Researcher: The target is a kringle domain of human plasminogen: CMFGNGKGYRGKRATTVTGTPCQDWAAQEPHRHSIFTPETNPRAGLEKNYCRNPDGDVGGPWCYTTNPRKLYDYCDVPQC

The starting binder is an antibody Fv: VH: QITLKESGPTLVKPTQTLTLTCTVSGFSVSKYNVHWIRQPPGKALEWLGVIKLNGDKKYNAAFMSRLTITKDNSKNQVVLTMNNMDPVDTATYYCARAHLPSEVLDYWGQGTLVTVSS VL: DIQMTQSPSSLSASVGDRVTITCKASQDISIRLAWYQQKPGKAPKLLIYDATTRFTGVPDRFSGSGYGTDFTFTISSLQPEDIATYFCQQHYNYPWTFGQGTKLEIK

Computed backbone of the complex, before any changes:
């Protein structure tokens, strides 16, 4: 579960609200990305493909998706 | 509410240096990339460059010899400096915020028309 | 640099018509394509990003499709307030580049 907008969330949810598996934060396939990687944000908990909120998005934890037609999506992480 | 506003001179003479300030509200320039784009009258938009949340910069190669983008996190301002202005640089100049995951320009300032003439 | 070619450069349509604008990238840009609306004397407004995602507050009549190099923007039922110039923009590689625009007029 998460508090607030989930900026501190470090759980292991790894699917989007539609059930799509998340892309690994360190991977560049299917989606290339440079702002949010484990290297560029080493303290944001960008581990494996877990849902995270490194930018403090009001929509909560999110991830880059493994669907090549959908860049990112929110995750269904319940409030505590 | 997210806003950006460009301010600075509206008329400069050829060879002078243009300085424009983008003042933002509703977000921090320390957390978002801010871009500069211009539009000559009746022509397509031209991307000038970006200053990233961490301070790194990228410039369009066509302008990089005379273009500088800086920011002041405490004032929430981004500053564009363009040297050696020429009448062909007459354009409306915009600053815009990049959406974090997709890096698309989601909020734009109103723009400021800069005329370069004698 | 990635070139963005829009067509048509202008078009005229009636209220209620379905309007389609295309944008072609000179290389594969995946889904990294945005559509903007710009009214005279105003800044561009973001309508669609990531090829198909509507920006917050954008009416359902605006839609986008495409992947790779060929992209389409559609207004399903043209409204009087949709008079504007529409631009595509790639957000795949720097420098960001824009299409030349499509000027939309209502008969």
């Amino acid at each position: 579960c998460m508090f607030g907008n989930g900026k501190g969330y470090r759980g292991k949810r790894a699917t989007t609200v539609t059930g799509t598996p998340c892309q690994d934060w360190a991977a560049q396939e299917p989606h290339r990305h440079s702002i949010f990687t484990p290297e560029t944000n080493p303290r944001a908990g960008l581990e494996k493909n877990y849902c995270r909120n490194p930018d403090g998005d009001v929509g909560g934890p999110w991830c880059y998706t493994t669907n090549p037609r959908k860049l990112y999506d929110y995750c269904d992480v319940p409030q505590c | 509410q997210i806003t950006l506003k460009e301010s600075g001179p509206t008329l400069v003479k050829p060879t002078q240096t243009l300085t424009l300030t983008c003042t933002v509200s509703g977000f921090s320039v320390s957390k978002y990339n801010v871009h500069w784009i211009r539009q000559p009258p009746g022509k397509a938009l031209e991307w000038l460059g970006v200053i990233k949340l961490n301070g790194d910069k990228k410039y369009n190669a066509a302008f990089m010899s005379r273009l500088t983008i800086t920011k002041d996190n405490s004032k929430n301002q981004v500053v564009l400096t363009m040297n050696n202005m020429d009448p062909v640089d007459t354009a409306t100049y915009y600053c815009a915020r990049a959406h974090l995951p997709s890096e698309v320009l989601d909020y734009w300032g109103q723009g400021t028309l800069v005329t370069v003439s004698s | 640099d990635i070139q963005m070619t829009q067509s048509p450069s202008s078009l005229s349509a009636s209220v209620g018509d379905r309007v389609t604008i295309t944008c072609k990238a000179s290389q594969d840009i995946s889904i990294r394509l945005a559509w903007y609306q710009q009214k005279p004397g105003k800044a561009p407004k973001l309508l669609i990003y990531d090829a198909t995602t509507r920006f917050t507050g954008v009416p359902d009549r605006f839609s986008g499709s495409g992947y790779g190099t060929d992209f389409t923007f559609t207004i399903s039922s043209l409204q009087p307030e949709d008079i504007a110039t529409y631009f595509c923009q790639q957000h795949y590689n720097y420098p960001w580049t824009f299409g030349q625009g499509t000027k939309l007029e209502i008969k």

How does it sit?

Modeller: Poses and binding changes here come from structure prediction, not measurement. Numbering is sequential along each chain, with HC and LC marking the binder's heavy and light chains.

In CDR-H3, HC Leu100 rests against target Phe36 and Asp55, HC Pro101 against target Trp62 and Tyr72, and HC Glu103 against target Ile35. In CDR-L1, LC Ile31 lies across target His31, Arg69, Lys70 and Leu71, while LC Arg32 hydrogen-bonds to the backbone of target Arg32.

Researcher: What does LC p.Ile31Asp do to complex formation?

Modeller: It is predicted to be disfavoured, so the start remains the baseline. The mutant has no reliable pose to interpret, but the patch under isoleucine may prefer a nonpolar partner despite its basic residues.

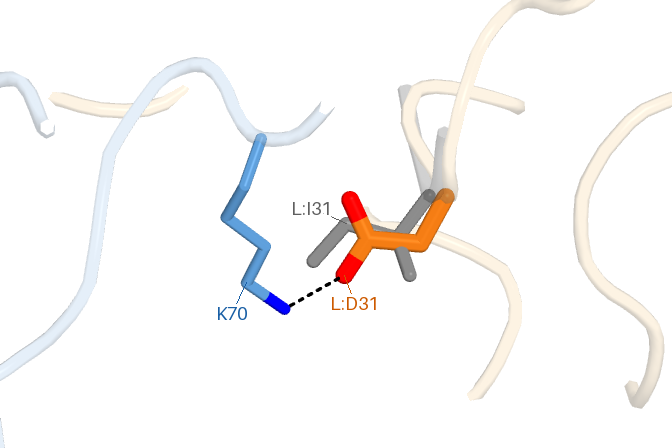
LC p.Ile31Asp near target Lys70, with the old binder laid onto the new pose, the old side chain gray, the new one orange and the target blue. Dashes in these pictures mark polar contacts in a single prediction; the text counts only contacts that most of the models share.

Researcher: Do HC p.Asn33Val and HC p.Ser102Tyr together hurt binding?

Modeller: Yes, predicted binding suffers. Originally, HC Asn33 in CDR-H1 grazes target Ile35, and HC Ser102 in CDR-H3 grazes target Leu71. The mutant cannot be placed with confidence, and neither replacement can be blamed alone.

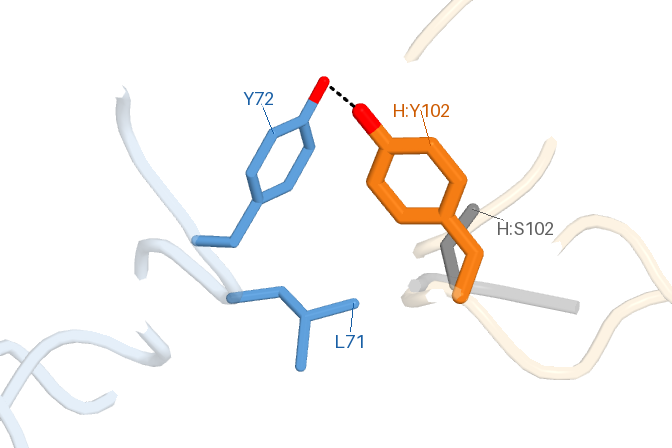
HC p.Ser102Tyr with target Leu71 and Tyr72.

Researcher: After HC p.Pro101Lys, does the binder attach better?

Modeller: Yes, far better in the prediction, and this becomes the baseline. Lysine keeps proline's contacts with target Trp62 and Tyr72, adding salt bridges to target Asp55 and Asp57 and a backbone hydrogen bond to target Tyr64. HC Leu53 also gains contact with target Ile35. The pocket seems well suited to lysine, with aromatic walls for its carbon chain and carboxylates for its charged tip.

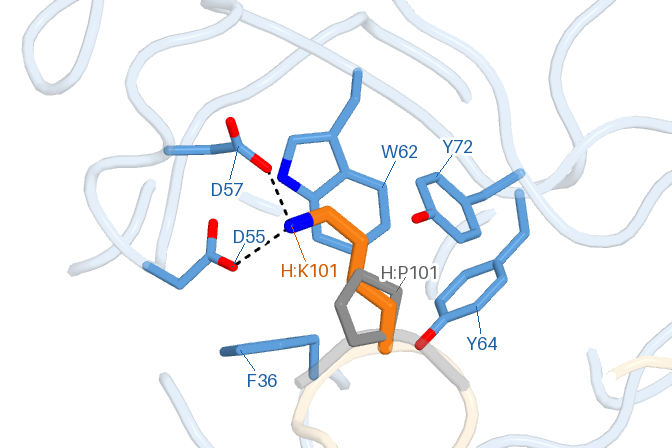
HC p.Pro101Lys with target Asp55, Asp57, Trp62, Tyr64 and Tyr72.

Researcher: How would binding shift with HC p.Glu103Leu?

Modeller: It is expected to strengthen, and the replacement is kept. Glutamate's hydrogen bonds to target Ser34 disappear, while packing against target Ile35 remains. LC Ile31 also leaves target His31. Shedding a negative charge from the loop that enters an acidic pocket may outweigh those losses.

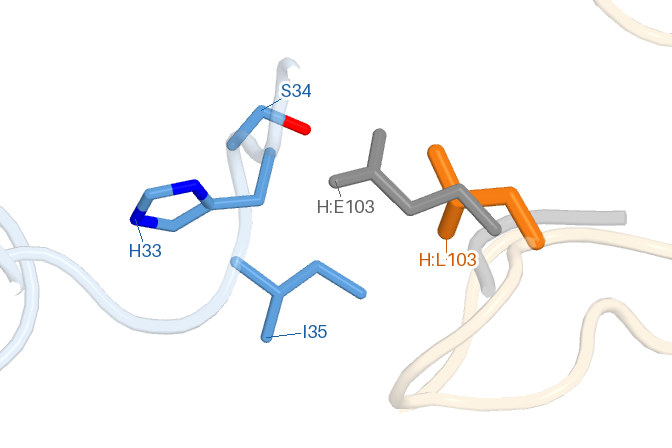
HC p.Glu103Leu with target His33, Ser34 and Ile35.

Researcher: Do LC p.Arg32Phe and LC p.Asp50Gln together improve binding?

Modeller: No, modelled binding is worse. Phenylalanine cannot make arginine's hydrogen bond and only brushes target Arg32. In CDR-L2, glutamine meets target Leu71 as aspartate does. Elsewhere, some packing against target Ile35, Pro68 and Lys70 is lost. Either replacement could be responsible.

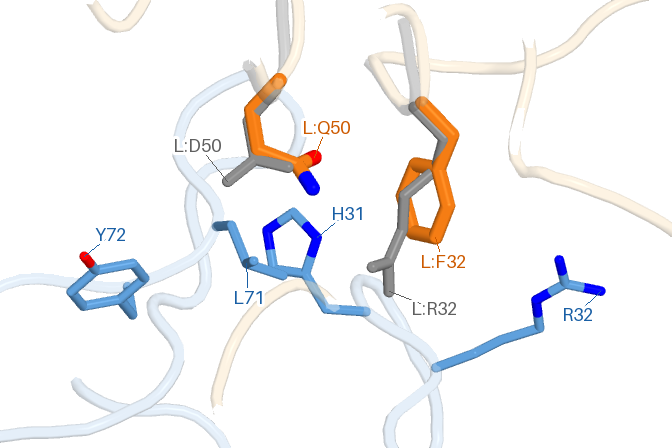
LC p.Arg32Phe and LC p.Asp50Gln with target His31, Arg32, Leu71 and Tyr72.

Researcher: Predict the effect of LC p.Ile31Val with LC p.His91Tyr.

Modeller: Complex formation is predicted to be favoured, and both join the baseline. Valine keeps target Arg69 but gives up target Lys70 and Leu71. LC position 91, in CDR-L3, has no stable target contact before or after. HC Lys101 gains packing against target Asp57, and LC Arg32 against target Leu71. This mutant alone cannot divide the credit.

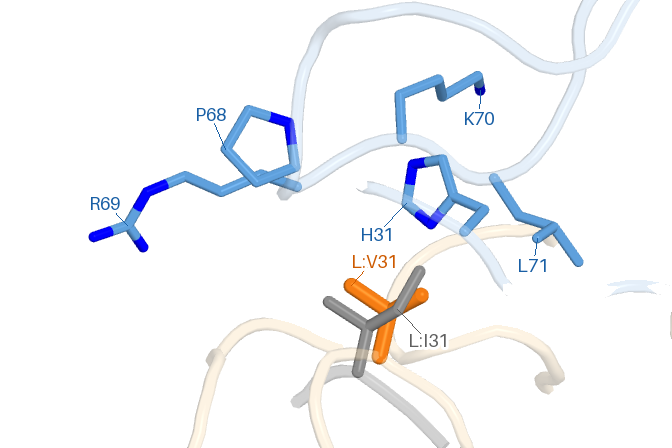
LC p.Ile31Val with target Arg69, Lys70 and Leu71.

Researcher: Does LC p.Arg32Glu hurt binding?

Modeller: Yes, it is predicted to suffer. Glutamate forms a salt bridge with target Arg32, but loses the hydrogen bond to that residue's backbone and the contact with target Leu71. Pairing opposite charges apparently cannot make up for arginine's reach and ability to donate hydrogen bonds.

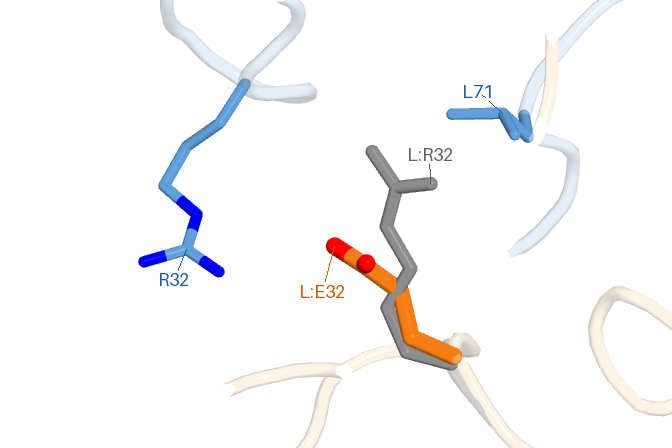
LC p.Arg32Glu with target Arg32 and Leu71.

Researcher: Does the binder attach better after LC p.Val31Ile?

Modeller: No, about as before in the prediction, so valine stays. Isoleucine reaches beyond target Arg69 to target His31, Lys70 and Leu71, while HC Lys101 loses its packing against target Asp57. Since reverting changes little, LC Tyr91 probably accounts for the earlier gain, though no direct contact explains how.

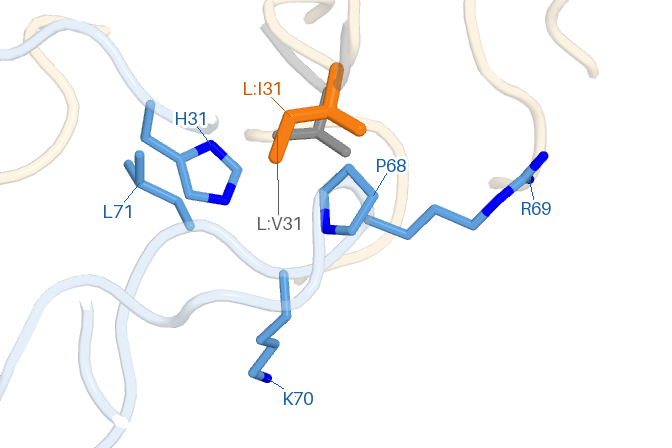
LC p.Val31Ile with target His31, Arg69, Lys70 and Leu71.

Researcher: How would binding shift with LC p.Val31Ile plus LC p.Tyr94Leu?

Modeller: It is expected to stay about level, and neither is kept. Isoleucine again spreads wider than valine, while HC Lys101 and LC Arg32 lose packing against target Asp57 and Leu71, respectively. Neither side chain at LC position 94, in CDR-L3, steadily touches the target.

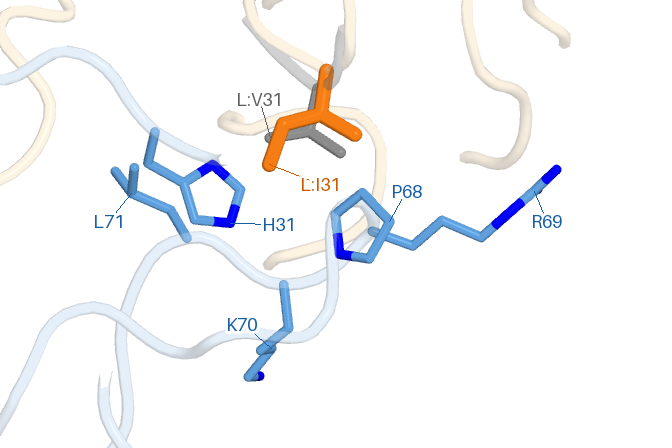
LC p.Val31Ile in the double mutant, with target His31, Arg69, Lys70 and Leu71.

Researcher: Does HC p.Leu103Gly make it bind better?

Modeller: No, computed binding stays about the same, and leucine remains. Glycine drops the contact with target Ile35, while LC Val31 picks up target Leu71. This suggests that leucine's benefit comes mainly from removing glutamate.

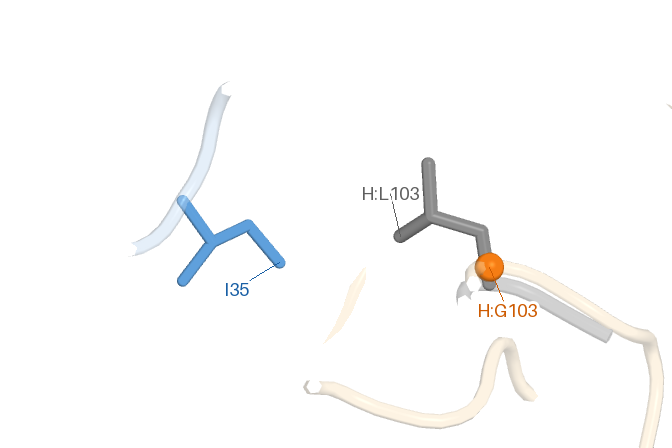
HC p.Leu103Gly with target Ile35.

Researcher: What does LC p.Asp50Asn do to complex formation?

Modeller: It is predicted to be disfavoured. Both side chains rest against target Leu71, which LC Val31 now also reaches, and LC Tyr92 trades its backbone hydrogen bond to target Arg32 for a side-chain one. These shifts explain little. With shape nearly conserved, the lost charge may matter beside target Arg69 and Lys70.

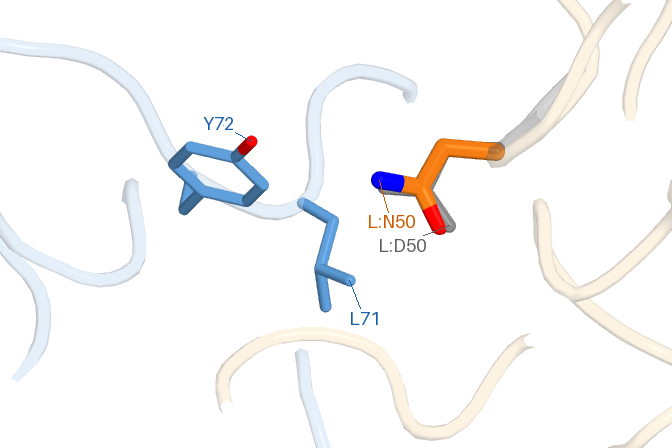
LC p.Asp50Asn with target Leu71 and Tyr72.

Researcher: Is LC p.Tyr49Ile harmful to binding?

Modeller: No, it is predicted to be essentially neutral, and the baseline stands. The framework tyrosine leans against and hydrogen-bonds to target Tyr72, whereas isoleucine makes no lasting contact. HC Lys101 also loses packing against target Asp57. A new hydrogen bond from LC Tyr92 to target Arg32 may compensate.

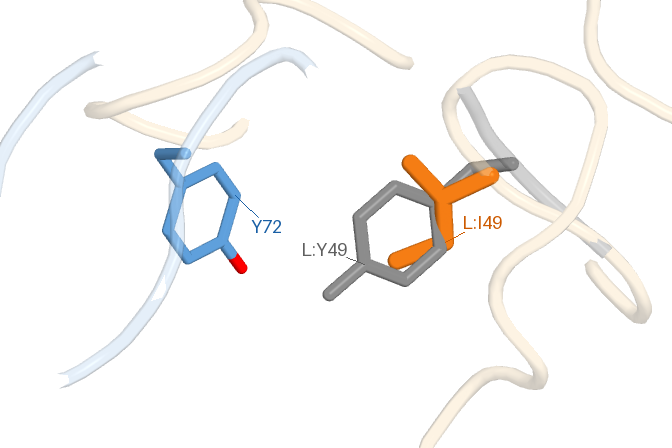
LC p.Tyr49Ile with target Tyr72.

Researcher: After LC p.Val31Asp, does the binder attach better?

Modeller: No, it is modelled to attach far less well. Valine sits against target Arg69, but aspartate only skims target Pro68 through Leu71. LC Arg32 loses its hydrogen bond to target Arg32, LC Tyr92 loses its packing there, and CDR-H3 packing shifts from target Asp57 to Asp55. A carboxylate is costly to strip of water, which may explain both aspartate results here.

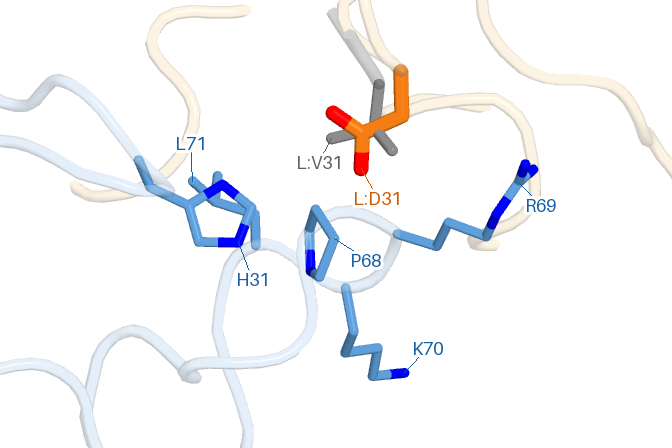
LC p.Val31Asp with target Pro68, Arg69, Lys70 and Leu71.

Researcher: How would binding shift with HC p.Lys101Phe?

Modeller: It is expected to weaken greatly. Phenylalanine keeps lysine's packing and backbone hydrogen bond, and adds packing against target Phe36 and Asp55, but the salt bridges vanish. Filling this pocket seems insufficient when its acids lack a positive partner.

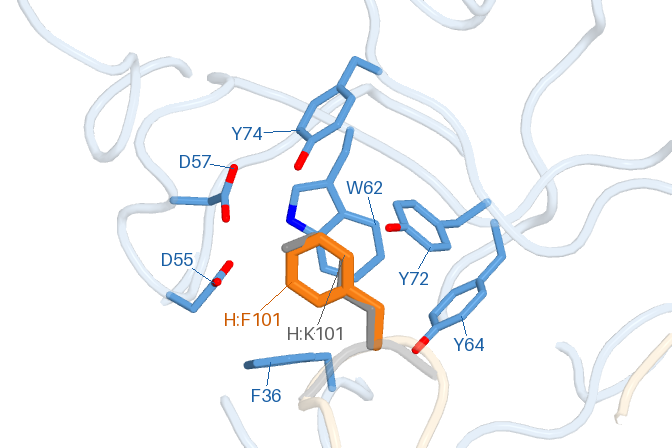
HC p.Lys101Phe with target Phe36, Asp55, Asp57, Trp62, Tyr64 and Tyr72.

Researcher: Does LC p.Ser30Leu improve binding?

Modeller: No, predicted binding is about the same, so serine stays. Both side chains merely graze target His31 and Pro68 from CDR-L1, with leucine also brushing target Pro30. LC Val31 gains target Leu71, but the replaced position looks peripheral.

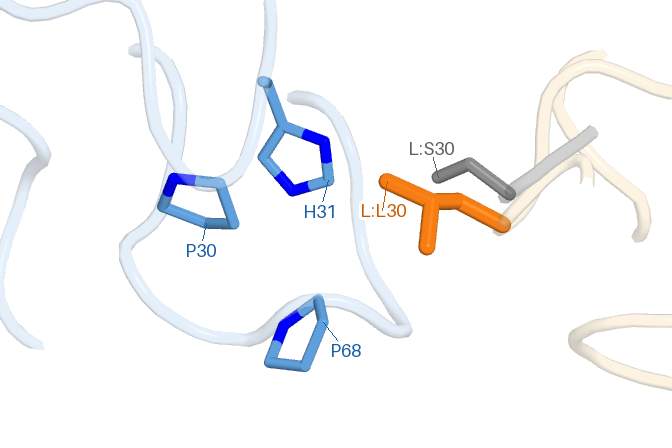
LC p.Ser30Leu with target Pro30, His31 and Pro68.

Researcher: Predict the effect of LC p.Phe55Glu.

Modeller: It is predicted to leave complex formation essentially unaffected, and is not kept. Neither side chain at this CDR-L2 position holds a target contact, which probably explains the tolerance, although LC Val31 again gains target Leu71.

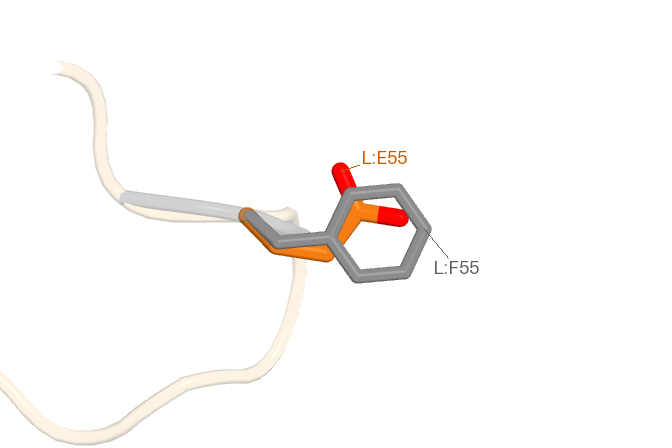
LC p.Phe55Glu, with no target residue close enough to draw.

Researcher: Which design is best overall?

Modeller: The one carrying HC p.Pro101Lys, HC p.Glu103Leu, LC p.Ile31Val and LC p.His91Tyr. Its interface is confidently modelled, and its predicted binding is far better than the start's: VH: QITLKESGPTLVKPTQTLTLTCTVSGFSVSKYNVHWIRQPPGKALEWLGVIKLNGDKKYNAAFMSRLTITKDNSKNQVVLTMNNMDPVDTATYYCARAHLKSLVLDYWGQGTLVTVSS VL: DIQMTQSPSSLSASVGDRVTITCKASQDISVRLAWYQQKPGKAPKLLIYDATTRFTGVPDRFSGSGYGTDFTFTISSLQPEDIATYFCQQYYNYPWTFGQGTKLEIK

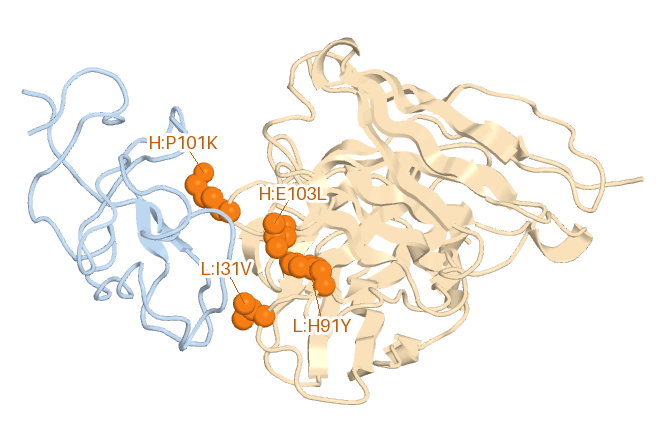
The final complex, with the target pale blue, the binder pale orange and side chains that differ from the start as orange spheres.

Researcher: What does this target want from a binder?

Modeller: Above all, the predictions favour lysine at HC 101, lying against target Trp62 and Tyr72 and pairing with target Asp55 and Asp57. Around that anchor they favour nonpolar valine or isoleucine at LC 31, hydrogen-bonding arginine at LC 32, acidic aspartate at LC 50 and an uncharged residue at HC 103. Tyrosine at LC 91 probably helps indirectly, while LC 30, 49, 55 and 94 tolerate the replacements tried.

They argue against acids at LC 31, LC 32 or HC 103, against neutralising LC Asp50, and against trading the charge of HC Lys101 for aromatic bulk.